# Binding the edge of the flightless-1 leucine-rich repeats

The surface covered by this binder lies near the N-terminus of a leucine-rich repeat fragment of protein flightless-1 homolog. It consists of a short, exposed β-strand, the loops on either side and a few neighbouring side chains, and it mixes hydrophobic patches with charged and polar groups.

Target sequence: MAATGVLPFIRGVDLSGNDFKGGYFPEHVKSMSSLRWLKLNRTGLCYLPEEVAALQKLEHLSVSHNSLTTLHGELSSLPNLRAVVARANNLKNSGVPDDIFQLDDLSVLDLSFNQLTEIPRDLGELQNIAGLNLSHN

The starting design is a 75-residue minibinder: MKEKYKVLGLDVEDGKLKVELETEDGDKVIVDIHEVEKDGSFEAKVKSKEPLPLEKIANEDYYEFLRSLVKEKLQ

This is the structural model for those sequences.
Amino acid sequence: MAATGVLPFIRGVDLSGNDFKGGYFPEHVKSMSSLRWLKLNRTGLCYLPEEVAALQKLEHLSVSHNSLTTLHGELSSLPNLRAVVARANNLKNSGVPDDIFQLDDLSVLDLSFNQLTEIPRDLGELQNIAGLNLSHN
Amino acid sequence: MKEKYKVLGLDVEDGKLKVELETEDGDKVIVDIHEVEKDGSFEAKVKSKEPLPLEKIANEDYYEFLRSLVKEKLQ
Repeated sequence: MAATGVLPFIRGVDLSGNDFKGGYFPEHVKSMSSLRWLKLNRTGLCYLPEEVAALQKLEHLSVSHNSLTTLHGELSSLPNLRAVVARANNLKNSGVPDDIFQLDDLSVLDLSFNQLTEIPRDLGELQNIAGLNLSHN
Repeated sequence: MKEKYKVLGLDVEDGKLKVELETEDGDKVIVDIHEVEKDGSFEAKVKSKEPLPLEKIANEDYYEFLRSLVKEKLQ
């Protein structure tokens, strides 16, 4: 059962600029299951926890200017995900999991200002990509 | 008594709500509530003045309180 009242009405939240250093994501974020967008820019994150997969309506995820070394977080389980913006992190080639390229509806992927040294080989699997940014890697 | 959140400031402008809250631990948080729909749904930007655990600004009681303010002030 969905939580009553509070959580069905939050369609988007910007938590950017808050200091969550240490990279630990509290489980409470999963109770905002109606979010269509979530911004966690500049929050000190070091990883995407599995709890992100509970946000089944999520269309946009922005995690720019953090310390992410990987985008593991079961993102392929998010059926409506259309944009992933992870600019200015510490992503290396191994930190971009193959499952992100299984998101057929993904239209925006920004991995600029990271540490990628080659184009991900599965990039061609993205059938609907309209905004791809791999600059400054 | 109201023990969870204290409203330190509140501004209503153009269908938007800007609130400064104090938690029972003394943490001060600024919330910008916008894109409020007739069904009471909204989008929000949340910023704490001091570093604090995410659970204090991403929990059910907090958002239920915000919903009640939206209903009172904008509907």

The binder's fourth strand pairs with the target's strand, with Ala44 and Val46 making backbone hydrogen bonds to target Gly12 and Asp14. The loop before it meets target Phe9 and Arg11, the loop after it runs past target Asn18 and Phe20, and the binder's helix rests against target Leu7, Phe9 and Met32.

All structures and outcomes here are computed, so each verdict reflects a prediction and not a measured affinity. Each round modifies the current lead, the best design so far, and is compared with it.

## Around target Phe9 and Arg11

Round 1 changes binder Phe42 to Leu, which is predicted to be severely damaging. Phe42 lies against target Phe9 and Ile10 while its backbone hydrogen-bonds to Phe9 and Arg11. The variant has no reliable docked structure. Leucine could make the same backbone bonds, so the larger, flat ring is probably what holds this loop in place.

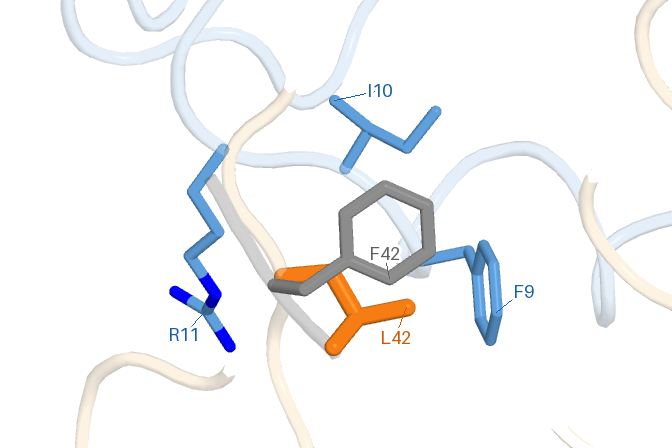
Phe42 to Leu beside target Phe9, Ile10 and Arg11, with the old side chain gray, the new one orange and target residues blue. In every panel, a dashed line is a polar contact in that particular model; the text goes by what most predictions agree on, which may be fewer bonds.

In round 2, binder Ser41 to Glu ranks far lower. The serine fits against target Phe9 and Arg11 and hydrogen-bonds to the arginine; with glutamate, the complex cannot be placed with confidence. An acid near an arginine looks attractive, but there may be room here only for a small polar group.

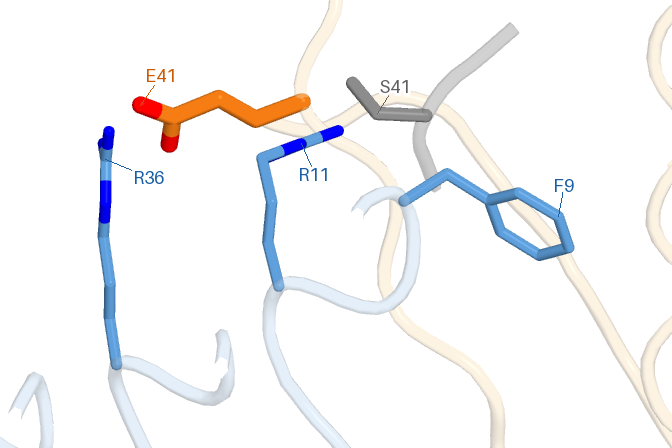
Ser41 to Glu, laid onto the earlier design's pose, with target Phe9, Arg11 and Arg36.

Round 3 combines binder Glu43 to Lys with Arg67 to Lys and is predicted to impair binding. Glu43 forms a salt bridge with target Arg11 and a hydrogen bond to Trp37. Lysine keeps the packing, loses those polar interactions and brings a positive charge close to Arg11. Lys67 still touches target Phe9 as the arginine did, so the charge reversal is the likelier cause, though it is not tested alone.

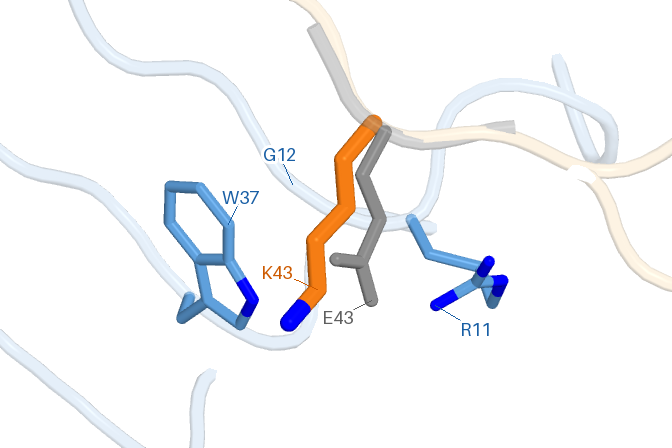
Glu43 to Lys among target Arg11, Gly12 and Trp37.

## The flanking loops and the adjoining strand and helix

Binder Glu55 to Tyr, in round 4, is predicted to be tolerated, with no real gain. The glutamate rests on target His28, whereas the tyrosine only grazes Pro26. Neither seems to contribute much, and the starting design remains the current lead.

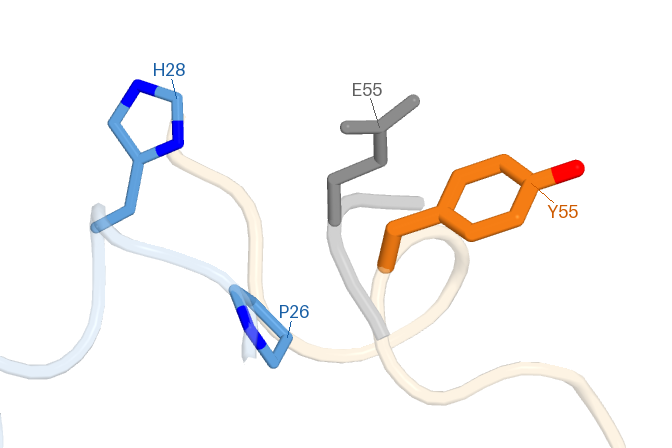
Glu55 to Tyr near target Pro26 and His28.

Round 5 takes binder Glu37 to Arg, and the design ranks lower. Both side chains make only glancing contact with target Arg11, but the surroundings change: binder Asp39 gains a salt bridge to Arg11, while Glu43 loses its own and Glu35 loses a backbone hydrogen bond. The added positive charge plausibly unsettles the acidic cluster around the target's arginine.

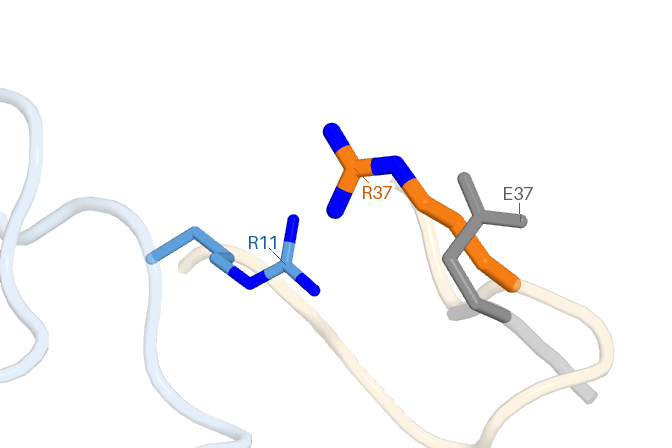
Glu37 to Arg near target Arg11.

Round 6 pairs binder Lys45 to Glu with Tyr63 to Leu, a combination predicted to be harmless. Position 45 stays against target Asp14 despite the reversed charge. Leu63 keeps the tyrosine's contacts with target Ile10 and Met32 and adds Leu7 and Phe9, while backbone hydrogen bonds to target Asn18 disappear. Gains and losses may cancel, and neither substitution is kept.

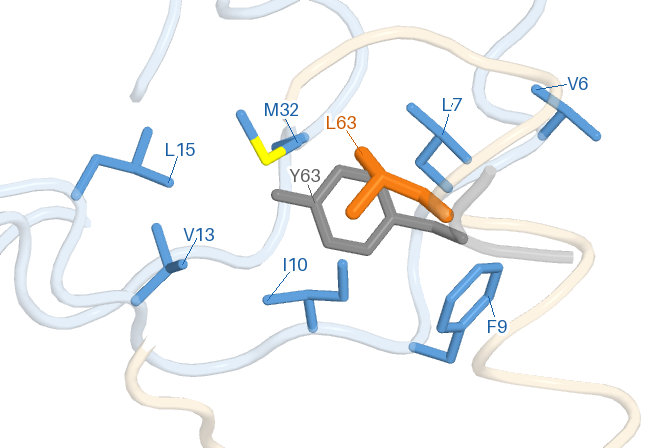
Tyr63 to Leu, with target residues including Leu7, Phe9, Ile10 and Met32.

With binder Leu52 to Ile in round 7, the ranking is essentially unchanged. Leucine brushes target Asp19 and Phe20, and isoleucine only Asp19. So little of either side chain is engaged that its branching appears unimportant, and Leu52 stays.

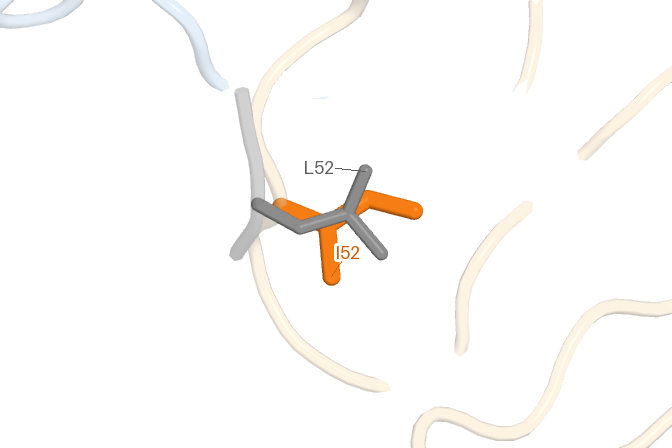
Leu52 to Ile, with no target residue close enough to be drawn.

Round 8 introduces binder Glu35 to Arg and Ala58 to Asn, together predicted to be advantageous. Arg35 preserves the backbone hydrogen bond to target Arg11. Ala58 only skims target His28, Val29 and Met32, whereas the longer asparagine settles against Met32. Binder Glu37 also gains a salt bridge to Arg11, although that appears in neutral variants too. The credit cannot be divided, and both substitutions enter the current lead.

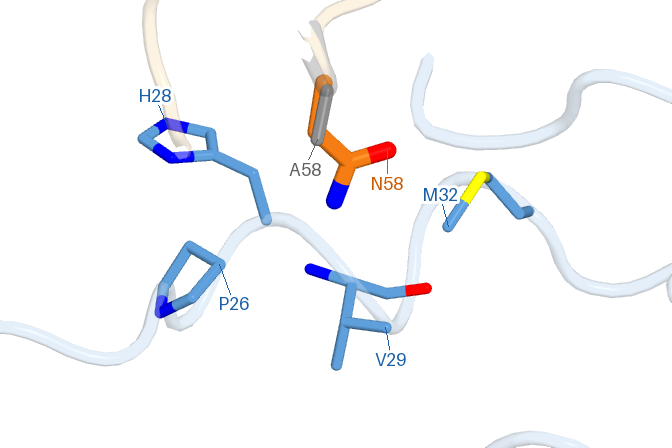
Ala58 to Asn beside target Pro26, His28, Val29 and Met32.

## The helix and the loop leading into it

Binder Tyr62 to Phe, in round 9, is predicted to improve binding and is carried forward. Neither ring makes lasting contact with the target. Elsewhere, binder Ser48, Leu52 and Ile57 gain interactions with target Asn18, while Val46 loses its hydrogen bond there. Removing the hydroxyl may alter how the helix and loop pack within the binder, but direct contacts do not explain the gain.

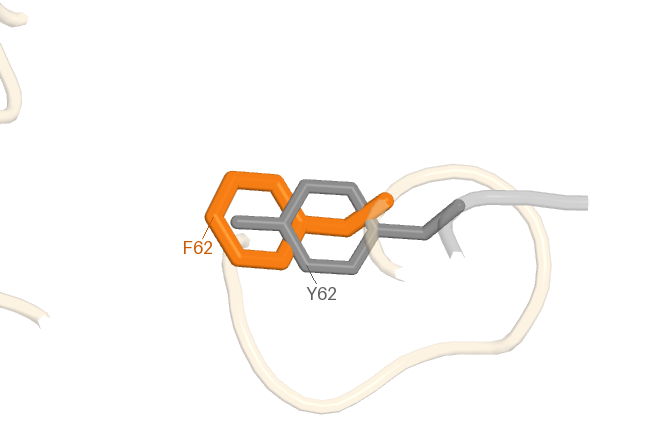
Tyr62 to Phe, with no target residue near enough to be shown.

Round 10 makes binder Arg35 to Met and Tyr63 to Leu, and ranks far lower. In the current lead, Arg35 has its backbone hydrogen bond to target Arg11, and Tyr63 covers target Leu7, Phe9, Ile10 and Met32. The variant yields no dependable binding pose. Leu63 was tolerated in round 6, which casts suspicion on Met35, but the background has changed and either could be responsible.

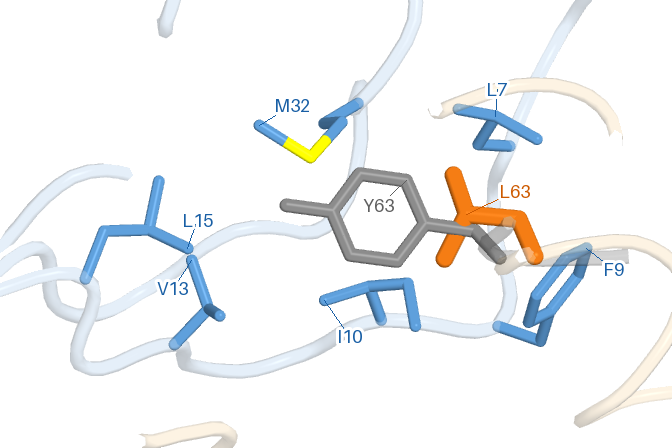
Tyr63 to Leu, laid onto the earlier design's pose, with target residues including Leu7, Phe9, Ile10 and Met32.

In round 11, binder Glu64 to Lys is predicted to be tolerated. Its contact moves from target Phe9 to Leu7. Both partners are nonpolar, so the hydrocarbon part of either side chain may serve equally well. The current lead is unchanged.

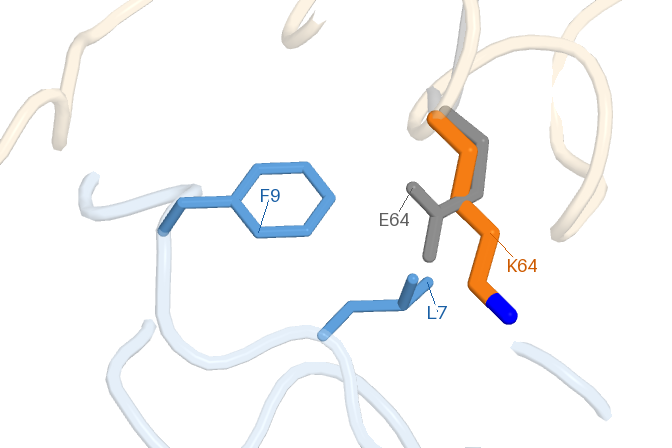
Glu64 to Lys beside target Leu7 and Phe9.

Round 12 joins binder Leu54 to Glu with Tyr63 to Leu and is predicted to be very harmful. Leu54 lies against target Leu15, Asn18 and Phe20, its backbone bonded to Asp19. Glu54 shifts to target Tyr24 and approaches the like charge of Glu27, and binder Leu52 loses its backbone bonds to Asn18 and Asp19. Leu63, meanwhile, gives up target Phe9. An acid displacing the loop from a hydrophobic patch is a reasonable explanation, though Leu63 may share the blame.

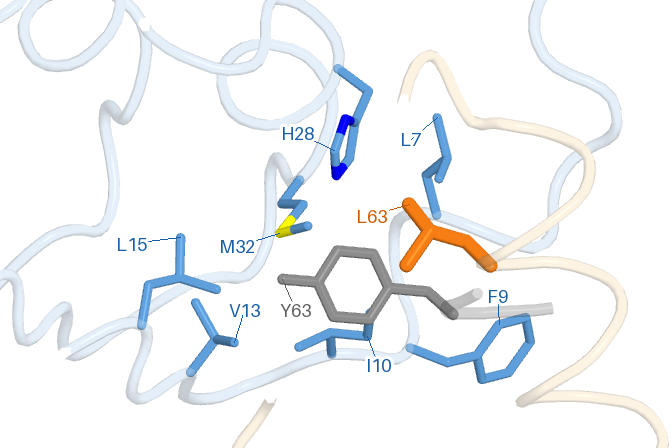
Tyr63 to Leu, with target residues including Leu7, Phe9, Ile10, His28 and Met32.

Binder Asn58 to Tyr, in round 13, ranks much lower. The asparagine now sits against target Leu15; tyrosine keeps that contact and adds Pro26. However, binder Leu52 loses its backbone bonds to target Asn18 and Asp19, and Ile57 leaves Asn18. The ring probably takes up too much room in a space that accepts alanine or asparagine.

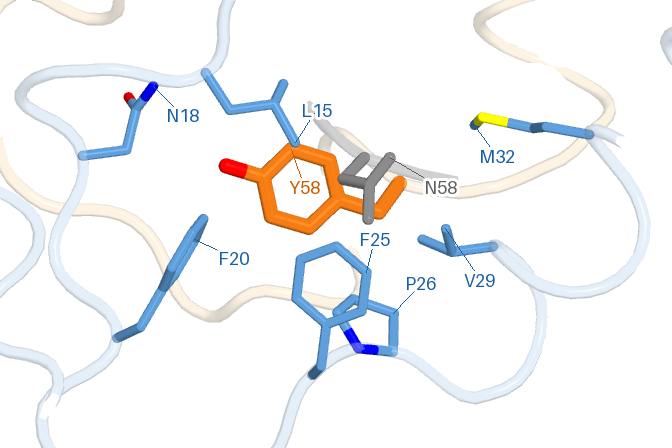
Asn58 to Tyr among target residues including Leu15, Phe20, Phe25 and Pro26.

Round 14 changes binder Glu50 to Lys and is predicted to impair binding. Glutamate has only a marginal contact with target Asn18, and lysine has no persistent contact. Binder Leu54 trades target Asn18 for Pro26, and Asn58 loses Leu15. This suggests an indirect shift of the loop, whose cause is unclear.

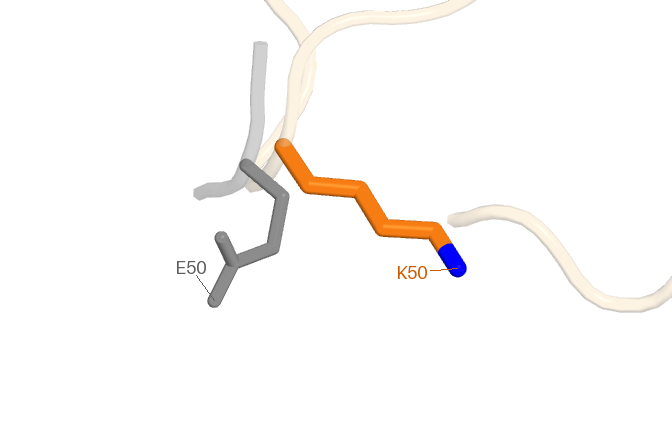
Glu50 to Lys, with no target residue within drawing distance.

Round 15 combines binder Glu3 to Tyr with Glu64 to Lys; the pair ranks higher and becomes part of the current lead. Position 3 has no stable target contact before or after, and Lys64 touches target Phe9 as the glutamate did. Backbone hydrogen bonds to target Asn18 move from binder Leu52 to Val46 and Ser48. Since Lys64 alone was neutral on the same design, the gain points to Tyr3 or to the combination, for reasons the contacts do not reveal.

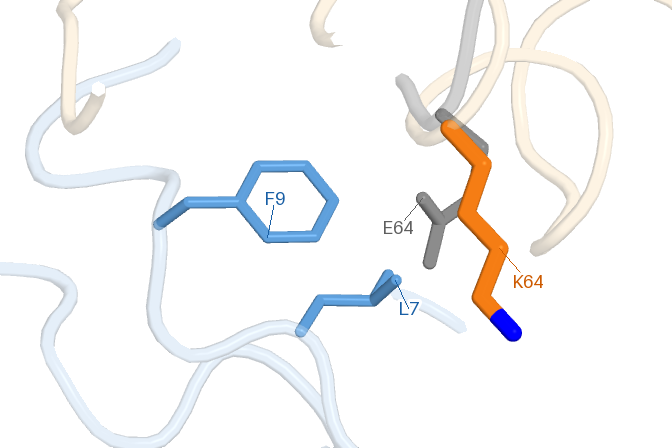
Glu64 to Lys next to target Leu7 and Phe9.

Binder Glu60 to Asn, in round 16, is predicted to make little difference and is not retained. A hydrogen bond to the backbone of target Gly5 gives way to packing against Leu7 and His28, apparently an even exchange.

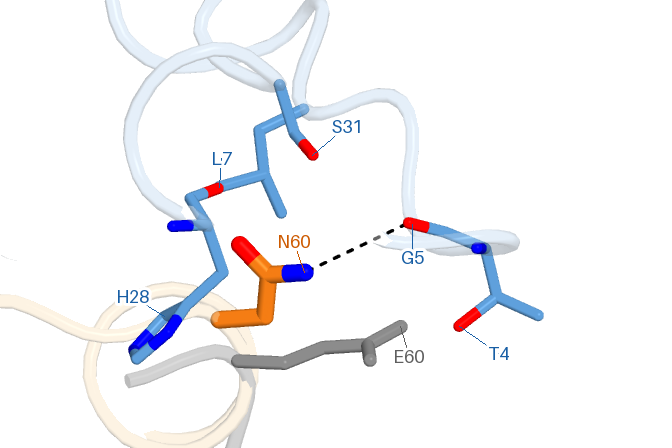
Glu60 to Asn, with target residues including Gly5, Leu7 and His28.

## The Phe20 patch and the paired strand

In round 17, binder Leu54 to Ala is predicted to be helpful and is carried forward. In the current lead, the leucine touches target Phe20 and Pro26. Alanine keeps Phe20 and forms backbone hydrogen bonding with Asp19. Binder Pro51 and Leu52 engage target Asn18 as Val46 and Ser48 lose their backbone bonds to it, and Glu55 reaches Tyr24. A small nonpolar side chain may let the loop lie closer, without the charge that glutamate brought here.

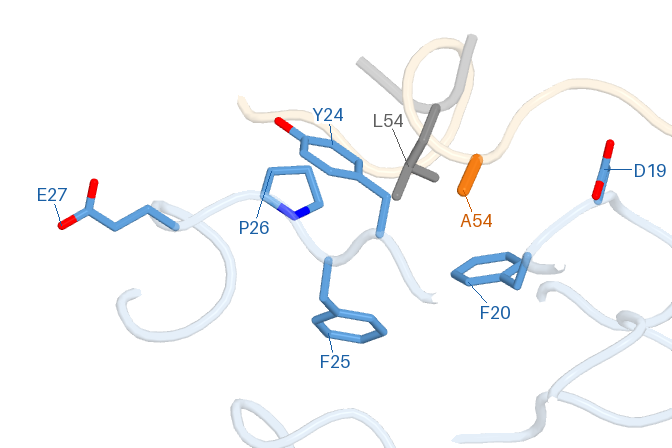
Leu54 to Ala, with target residues including Asp19, Phe20, Tyr24 and Pro26.

Round 18 makes binder Glu43 to Ser and Glu55 to Pro, which together are predicted to be strongly damaging. Serine hydrogen-bonds to the backbone of target Gly12 but loses the Arg11 salt bridge and the Trp37 hydrogen bond. Proline only grazes target Tyr24, where Glu55 was packed, and restricts the loop's backbone. Binder Phe42 also loses its packing on target Phe9. Either substitution could contribute, although the result echoes the removal of Glu43 in round 3.

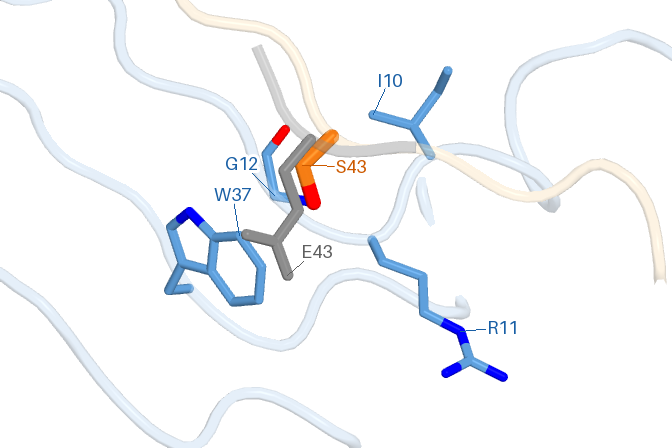
Glu43 to Ser with target Ile10, Arg11, Gly12 and Trp37.

## The assembled interface

The best design overall comes from round 17: MKYKYKVLGLDVEDGKLKVELETEDGDKVIVDIHRVEKDGSFEAKVKSKEPLPAEKINNEDFYKFLRSLVKEKLQ

It carries Glu3 to Tyr, Glu35 to Arg, Leu54 to Ala, Ala58 to Asn, Tyr62 to Phe and Glu64 to Lys. It ranks far higher than the starting design, and its interface is predicted with confidence.

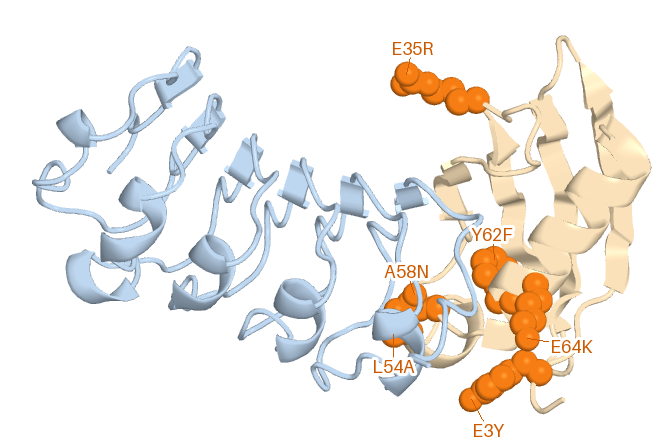
The whole final complex, with the target pale blue, the binder pale orange and side chains that differ from the start as orange spheres.

## What this surface wants

The predictions favor a binder that pairs a strand with target Gly12 and Asp14, here through the backbone of Ala44 and Val46. Beside it, they favor aromatic Phe42 against target Phe9 and Ile10, and small, polar Ser41 next to Arg11. Acids at binder positions 37 and 43 suit Arg11, with Glu43 also bonding to Trp37, though the evidence for Glu43 comes from paired substitutions.

Along target Leu15 to Phe20, the predictions favor a close-fitting loop whose backbone can reach Asn18 and Asp19, with small, nonpolar Ala54 and a modest side chain such as Asn58. On the helix, Tyr63 covers target Leu7, Phe9 and Met32 and is the safer choice over leucine, while positions 60 and 64 accept the other polar residues tried. Phe62 and Tyr3 are worth keeping despite lying away from the target.

The changes to avoid, on these predictions, are leucine at binder position 42, glutamate at 41, positive charge at 37 or 50, and a bulky ring at 58. Replacing Glu43 or placing an acid at 54 also looks risky.